# A two-helix minibinder on a bacterial restriction endonuclease

The binder covered a mixed surface on a bacterial restriction endonuclease, where helices, strands and loops presented hydrophobic side chains alongside polar and charged ones. The binder itself was a chain of 63 residues folded into two helices. All structures and outcomes described here were computed predictions, and none was tested by experiment.

Target sequence: MKNLSPQGFEKLCQLILRSSGFEEVKVTGRTGDGGIDGHGVLRVNDFVSFSVIFQCKKYATSVGSPEIRNFRGAMVGRTDKGIFLTTGTFTQEAKREAVRDGVPPIELVDSSTLISILEKLELGVIAETKIVYTIDEEFFKSYK

Starting binder sequence: DNEEIIEELTVSSFKEMADASALAKALNASGDPDADKKAKELKEELKKFLAERAKRKRELLNQ

A model of the two together, with the target as the first chain:
């Protein structure tokens, strides 16, 4: 994950959204720090949809609550959910802000969570098995 | 630990959105005369699911 180009991270974030069922996934802007803003829609039918906005930030070392509040400002009145993705980390205050009572929640995706989502959706991963040996206690009962 | 549980809640939200998309496609293909009503119910169920995940995260973060 940390060897991805900024463009590679941007594409991976969009893939995750499309694989989660979102359509019309589009970049709507770029930030001065190399991040992007965008939106998408999970269309149930012609008249019922679930809308999302997203932001991804490749170079953030730590994302704080001010950044989450700013992102939330874009959600007002039009958006069912926000998704904020980073290769960095989120502060505890950012995590609390993302799920603050009385406002639409925001999904926070750091590198660990992003990998776990890829695994759950089986994107870009190869399943491996690991042989682990444990004692068969039944076998040894006759030697007691 | 709380961080691992919070991550699992987030991952489940993405899986549920993917599952909801698959259900929506099946509903649209079904020819069900109640499809519009069920589409609204599907959206509301998804919203409820996601809100419950957010509430659980909030509780863990406030411990």
């Amino acid at each position: 994950m940390k060897n991805l180009s900024p463009q590679g991270f941007e594409k991976l974030c969009q893939l995750i959204l499309r694989s989660s069922g979102f359509e019309e996934v589009k970049v709507t802007g770029r930030t001065g720090d190399g991040g992007i803003d965008g939106h998408g829609v999970l269309r149930v039918n012609d008249f019922v949809s679930f809308s999302v906005i997203f932001q991804c930030k490749k170079y953030a070392t730590s994302v704080g609550s001010p950044e989450i509040r700013n992102f939330r400002g874009a959600m007002v009145g039009r958006t069912d959910k926000g998704i904020f993705l980073t290769t960095g980390t989120f502060t505890q205050e950012a995590k609390r802000e993302a799920v603050r009572d009385g406002v639409p929640p925001i999904e926070l995706v750091d590198s660990s969570t992003l990998i776990s989502i890829l695994e759950k959706l089986e994107l870009g991963v190869i399943a491996e098995t690991k042989i682990v040996y444990t004692i068969d206690e039944e076998f040894f009962k006759s030697y007691k | 630990d709380n961080e691992e549980i919070i991550e699992e809640l987030t991952v489940s939200s993405f899986k549920e959105m993917a599952d909801a998309s698959a259900l929506a496609k099946a509903l649209n293909a079904s020819g069900d005369p109640d499809a519009d009503k069920k589409a609204k119910e599907l959206k509301e169920e998804l919203k409820k699911f996601l809100a419950e995940r957010a509430k659980r995260k909030r509780e863990l973060l406030n411990q």

The binder's first helix ran from the target's Gln92 and Thr113, past Ile117 and Phe22, to Val44. The second returned over the target's Val48 and Phe50 and ended near Val99 and Arg96. Each variant was made from, and compared with, the best design so far, called the reference.

## 1. M17F/A24G/K57I

The predicted verdict on M17F/A24G/K57I was much weaker binding, and the variant could not be placed reliably on the target. In the starting design, binder Met17 had touched the target's Phe22, Ala24 had rested on its Val44, and Lys57 had formed a salt bridge with its Glu107. Isoleucine cannot keep that charge pair and glycine tends to destabilize helices, but the responsible replacement was not isolated.

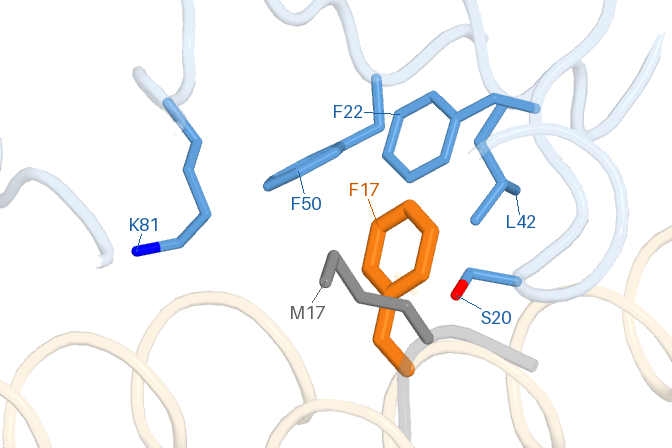
M17F laid onto the reference pose near target Phe22, Leu42 and Phe50, with the old side chain gray, the new one orange and target residues blue. The close-ups each come from a single predicted structure, whose polar contacts are dashed; the discussion ignores those that don't recur across predictions.

## 2. K15M/A18K/L61A

The modeled complex suggested that K15M/A18K/L61A tightened binding. Binder Met15 kept the contact with target Lys120 and added Leu121, plausibly gaining hydrophobic surface while removing a positive charge beside a lysine. Binder Lys18 preserved the backbone hydrogen bond to target Ser20 and also reached Leu121.

The smaller Ala61 still touched target Arg96 but gave up the hydrogen bond to it and the contact with Lys95, and binder Val11 and Phe14 lost some packing. With all three replacements carried forward, this variant became the reference.

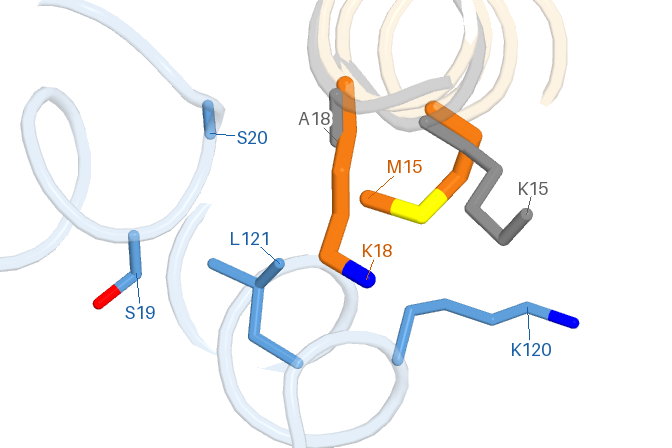
A18K and K15M beside target Ser19, Ser20, Lys120 and Leu121.

## 3. S21K/L42F

With S21K/L42F, the complex was predicted to weaken greatly, and no dependable arrangement emerged. Binder Ser21 had fitted against the target's Gly21 and Leu42, hydrogen-bonding to the glycine backbone, while the binder's own Leu42 had only grazed target Val44. A long lysine may have been hard to accommodate so near the target backbone, although the phenylalanine could also have contributed.

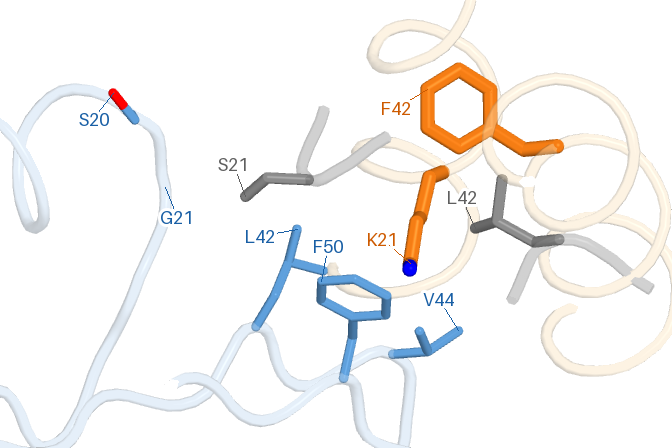
S21K and L42F laid onto the reference pose near target Gly21, Leu42 and Val44.

## 4. E3M/E7P

For E3M/E7P, the computed verdict was far poorer binding, with the binder's position left uncertain. Binder Glu3 had made a hydrogen bond to target Gln92 and a salt bridge to Lys95, and Glu7 had hydrogen-bonded to target Ser112 and Ser116. Neither new side chain could reproduce these interactions, and proline may also have distorted the first helix.

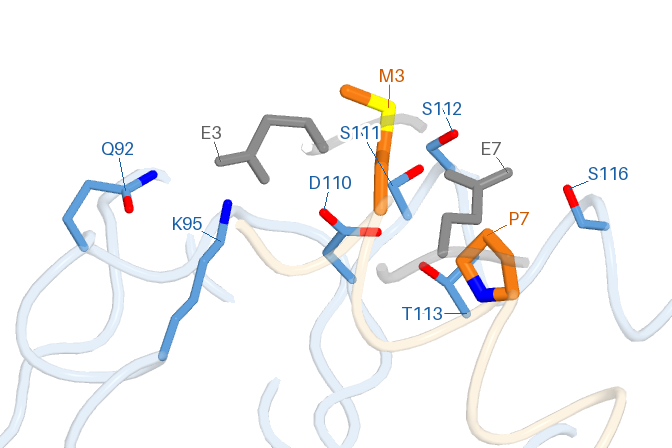
E3M and E7P laid onto the reference pose near target Gln92, Lys95, Ser112 and Ser116.

## 5. E7H/A39W/L46Y

The model indicated that E7H/A39W/L46Y loosened binding considerably. Binder His7 removed a like-charge approach to target Asp110 and hydrogen-bonded to Thr113 and Ser116, though no longer to Ser112. Trp39 and Tyr46 kept their predecessors' target partners, Val44 and Val48 for the first and Phe50 for the second.

Elsewhere, binder Val11 and Met17 gained packing, Lys18 and Ser21 lost some, and Asn28 lost its hydrogen bond to the target's Val44 backbone. The larger aromatic groups may have disturbed the fit, but these mixed changes did not explain so large a decline.

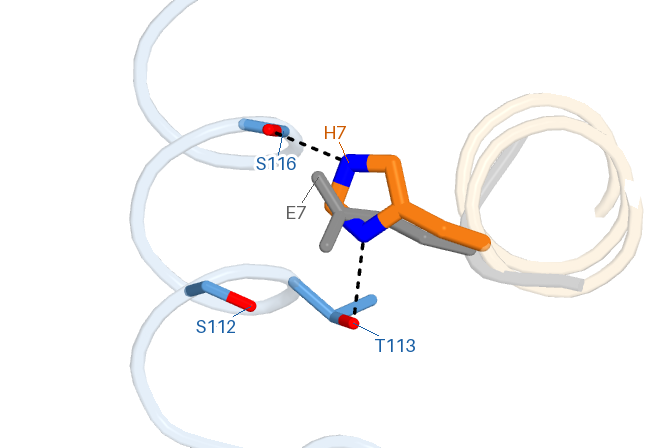
E7H beside target Ser112, Thr113 and Ser116.

## 6. M15Q/A39D/K43S

Owing to M15Q/A39D/K43S, the predicted complex weakened sharply and lacked a well-defined geometry. Binder Lys43 had lain across target Val48, Ser49 and Phe50, with a hydrogen bond to the Ser49 backbone and a salt bridge to Asp80. Serine was probably too short to substitute. The variant also put a charge where binder Ala39 had met target valines, and a polar amide where Met15 had met target Leu121.

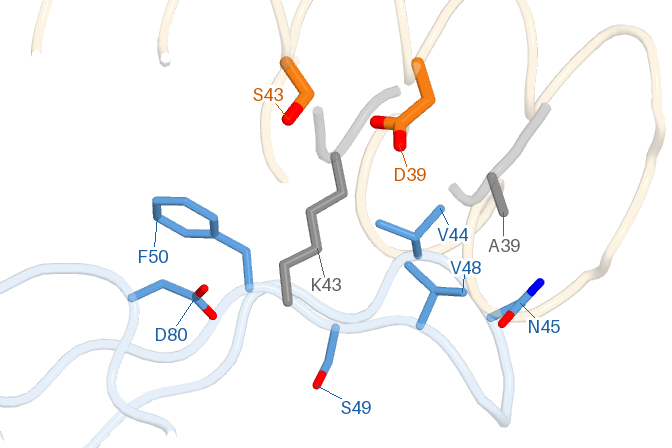
K43S and A39D laid onto the reference pose near target Val44, Val48, Phe50 and Asp80.

## 7. M17F/A20V

The predicted verdict on M17F/A20V was improved binding. Where binder Met17 had touched only the target's Phe22, Phe17 also reached Ser20, Leu42 and Phe50. Binder Val20, like the alanine before it, merely brushed target Leu42. Binder Val11 regained target Ile117, while Ser21 lost its hydrogen bond.

The ring seemed to fill a largely hydrophobic patch more completely, although its effect was not separated from that of the valine. Its success here suggested that the difficulty in variant 1 lay with the accompanying replacements. Both changes entered the new reference.

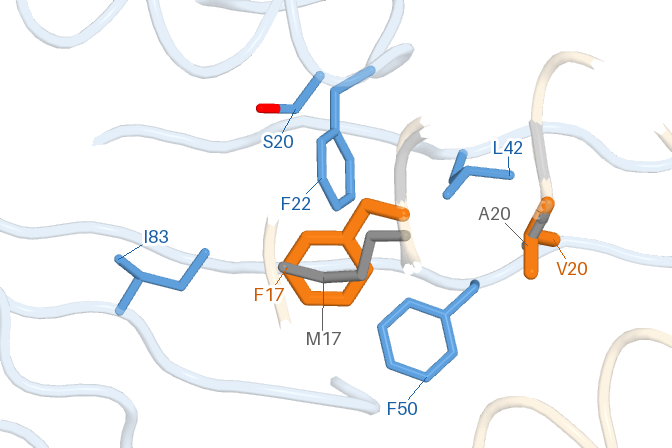
M17F and A20V near target Ser20, Phe22, Leu42 and Phe50.

## 8. K18A/N28K

Modeling suggested that K18A/N28K greatly loosened binding, leaving no trustworthy placement. Binder position 18 had hydrogen-bonded to target Ser20 through its backbone, as alanine had already done in the starting design. Suspicion therefore fell more on the loss of binder Asn28, whose short amide had hydrogen-bonded to the target's Val44 backbone.

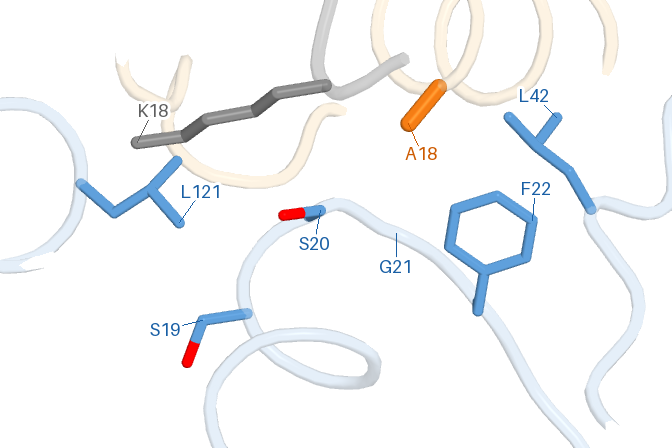
K18A laid onto the reference pose near target Ser19, Ser20 and Leu121.

## 9. S13N/K40I

With S13N/K40I, the complex was expected to be much weaker, and the binder shifted on the target. Binder Ser13 had hydrogen-bonded to target Glu107 and Lys40 had skimmed Val48, but neither new residue held a stable contact. The binder also lost the hydrogen bond from Glu3 to target Gln92 and the salt bridge from Arg58 to target Asp101. The small hydroxyl may have helped set the alignment of the helices.

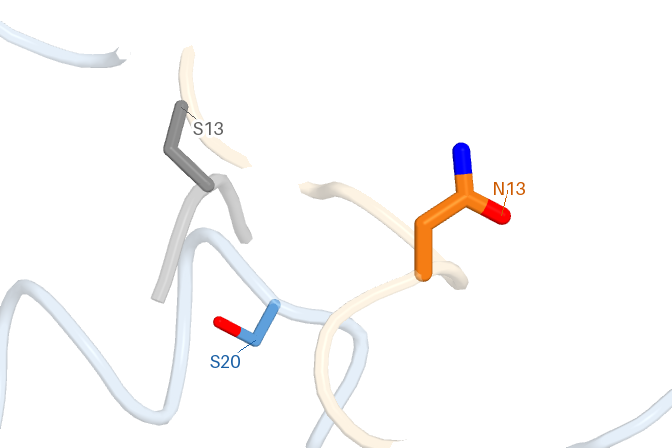
S13N near target Ser20, with the earlier binder laid onto the new pose.

## 10. K43Q/L50F

For K43Q/L50F, the computed verdict was weaker binding. Binder Gln43 retained the target's Val48 and the hydrogen bond to the Ser49 backbone, but lost the Asp80 salt bridge and the packing against Ser49 and Phe50. The binder's new Phe50 kept touching the target's Phe50 and added Lys81, while binder Ala61 left target Arg96. The added contact apparently did not make up for the lysine's charge and reach.

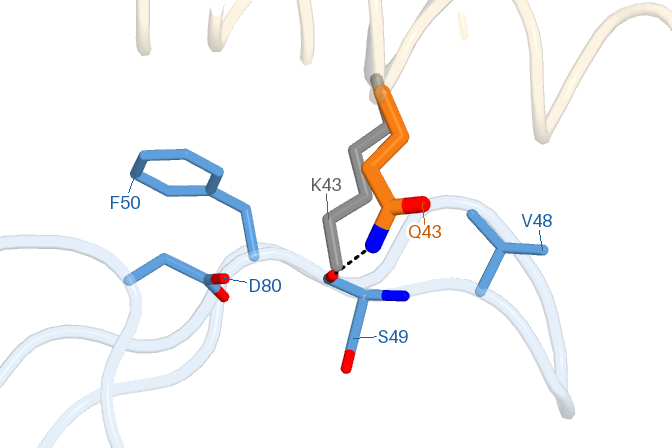
K43Q beside target Val48, Ser49, Phe50 and Asp80.

## 11. R58T/N62T

The modeled complex suggested that R58T/N62T loosened binding. Binder Thr58 still touched target Val99 and hydrogen-bonded to its backbone, but lost arginine's contacts with Arg100 and Asp101, including the salt bridge. Binder position 62 lost a marginal contact with target Arg96, from which Ala61 also parted. The missing charge pair was a plausible cause.

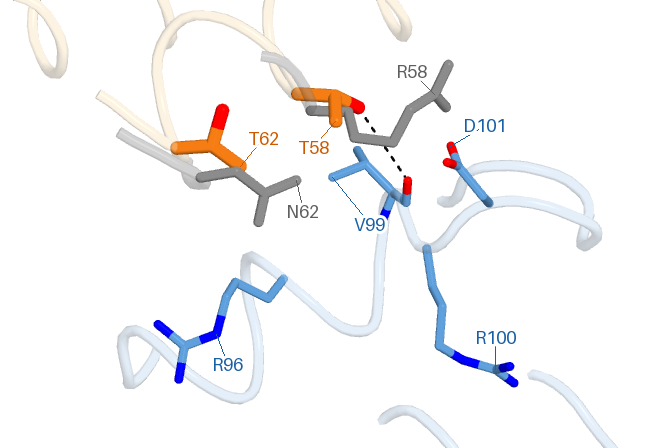
R58T and N62T near target Arg96, Val99, Arg100 and Asp101.

## 12. E7Q/F17Y/A24V

Owing to E7Q/F17Y/A24V, the predicted complex weakened markedly and could not be positioned with assurance. Tyrosine introduced a hydroxyl where binder Phe17 had met a mostly nonpolar patch, and valine added branching where Ala24 had sat against target Val44. Either could have impaired packing. Binder Gln7 could in principle still hydrogen-bond to target Ser112 and Ser116, but its effect was unresolved.

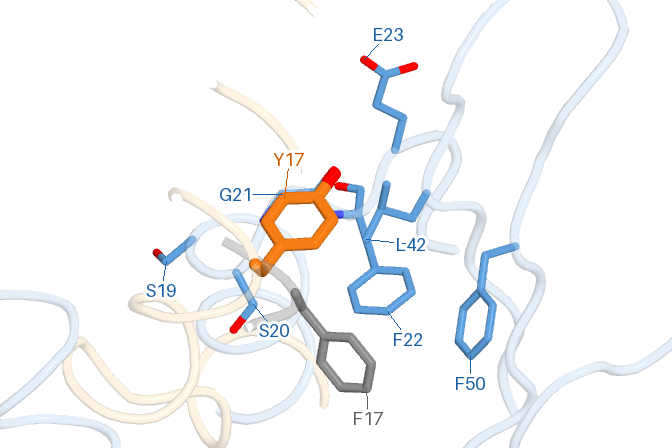
F17Y laid onto the reference pose near target Ser20, Phe22, Leu42 and Phe50.

## 13. F17T/R58W

The predicted verdict on F17T/R58W was much worse binding, without a credible bound arrangement. Threonine at binder position 17 was probably too small and polar to span target Phe22, Leu42 and Phe50. Tryptophan at position 58 simultaneously removed the charge that had paired with target Asp101.

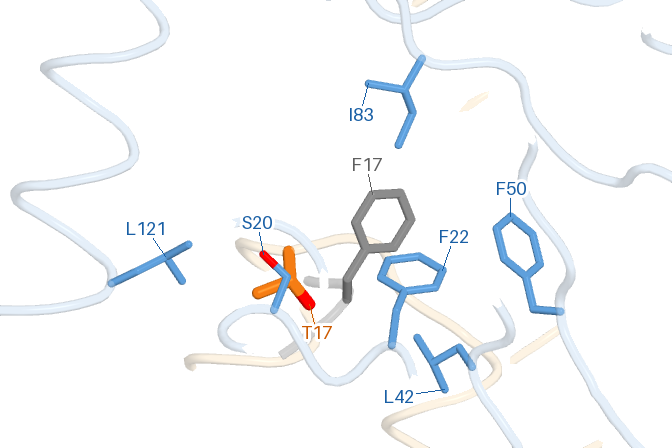
F17T laid onto the reference pose near target Phe22, Leu42, Phe50 and Ile83.

## 14. K18Y/N28R/A61F

The model indicated that K18Y/N28R/A61F loosened binding severely, leaving the binder's location unsettled. All three side chains grew, at binder positions facing target Ser20, Val44 and Arg96, respectively. As in variant 8, a long cationic residue displaced the hydrogen-bonding Asn28, though crowding by either ring was also possible.

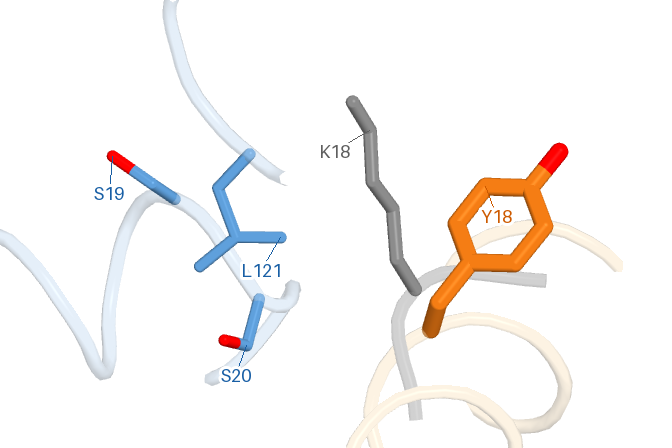
K18Y laid onto the reference pose near target Ser19, Ser20 and Leu121.

## 15. F17Y/K18F/N62S

With F17Y/K18F/N62S, the computed complex weakened greatly and had no reliable geometry. Binder Asn62 had scarcely met target Arg96, so the other replacements were likelier causes. Tyr17 again brought a hydroxyl to the hydrophobic patch, and Phe18 placed a rigid ring where the binder backbone had bonded to target Ser20.

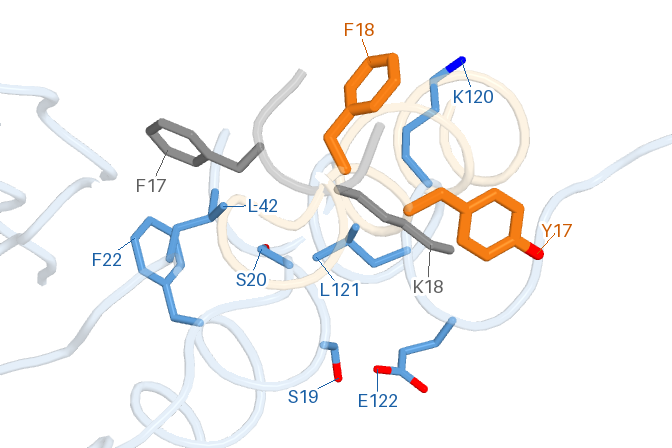
F17Y and K18F laid onto the reference pose near target Ser20, Phe22, Leu42 and Leu121.

## 16. S21N/L50I/R58M

For S21N/L50I/R58M, the predicted verdict was reduced binding. Binder Asn21 kept the contact with target Gly21, while Ile50 exchanged the target's Phe50 for Lys81. Binder Met58 still touched target Val99 and Asp101, but lost Arg100, the hydrogen bond and the salt bridge. Together with variant 11, this suggested that neither length nor hydrogen bonding alone could replace arginine.

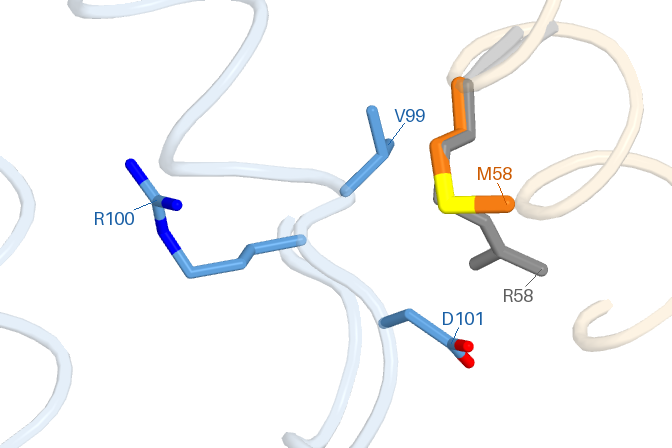
R58M beside target Val99, Arg100 and Asp101.

## 17. M15L/A39P/L46Y

Modeling suggested that M15L/A39P/L46Y loosened binding substantially, and the interface could not be defined. Binder Leu15 preserved hydrophobic character opposite target Lys120 and Leu121. Proline, however, may have disrupted the second helix where Ala39 had touched target Val48. Tyr46, replacing a leucine against target Phe50, had also appeared in the much weaker prediction for variant 5.

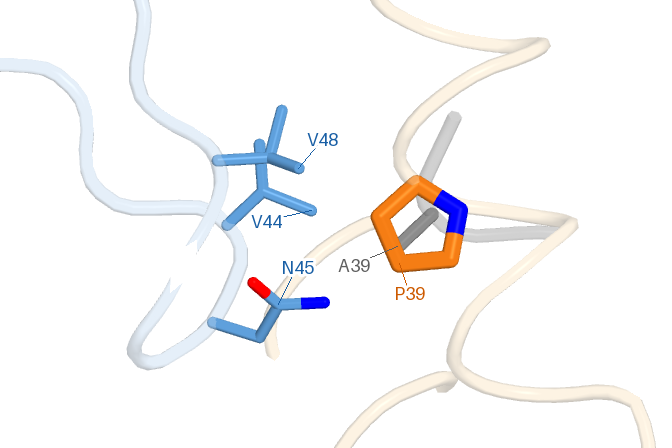
A39P near target Val44, Asn45 and Val48.

## 18. M15Y/S21L/K43P

Owing to M15Y/S21L/K43P, the predicted complex became far weaker, with no convincing placement. Proline removed the salt bridge between binder Lys43 and target Asp80 and probably strained the helix. The other replacements added bulk opposite the target's Leu121 and Gly21, and the three effects could not be separated.

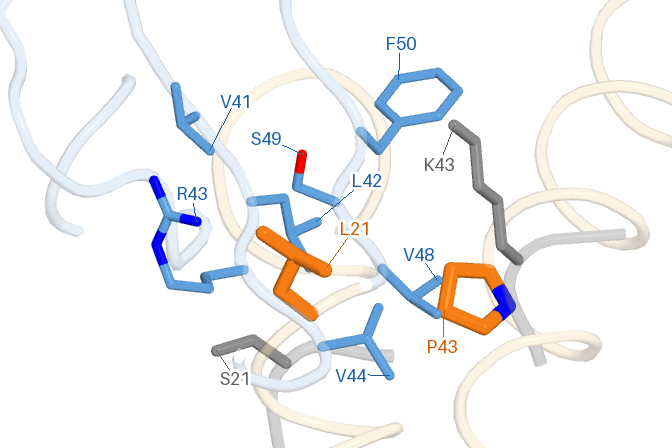
K43P and S21L laid onto the reference pose near target Leu42, Val48, Ser49 and Phe50.

## The final design and what the target favored

The best design was variant 7, which carried K15M/M17F/A18K/A20V/L61A relative to the start. It had a confidently modeled interface and was predicted to bind better than the starting design.

Final binder sequence: DNEEIIEELTVSSFMEFKDVSALAKALNASGDPDADKKAKELKEELKKFLAERAKRKRELANQ

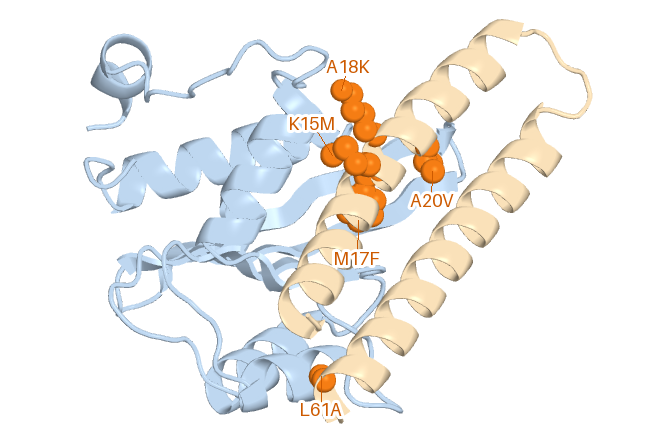
The whole final complex, with the target pale blue, the binder pale orange and side chains that differ from the start shown as orange spheres.

Because replacements always came in groups, preferences at single positions remained inferences. The predictions favored a hydrophobic center on the binder's first helix: Phe14 against target Ile16, Ile83, Val109 and Ile117, Met15 against Lys120 and Leu121, and Phe17 against Phe22, Leu42 and Phe50. Lys18 held a backbone hydrogen bond to target Ser20, and small residues at binder positions 21, 24 and 39 suited the close approaches to target Gly21, Val44 and Val48. On the second helix, Leu46 and Leu50 covered the target's Phe50.

Around this center, the predictions favored keeping complementary charges, with binder Lys43 opposite target Asp80, Arg58 opposite Asp101, Lys57 opposite Glu107 and Glu3 opposite Lys95. They also favored hydrogen bonds from binder Glu7 to target Ser112 and Ser116, from Ser13 to Glu107, and from Asn28 to the Val44 backbone.

They disfavored variants that removed these charge pairs, put proline in a helix, or enlarged the small contact residues. The same held for tyrosine or threonine at binder position 17, aromatic rings at 18, long cationic side chains at 28 and tyrosine at 46.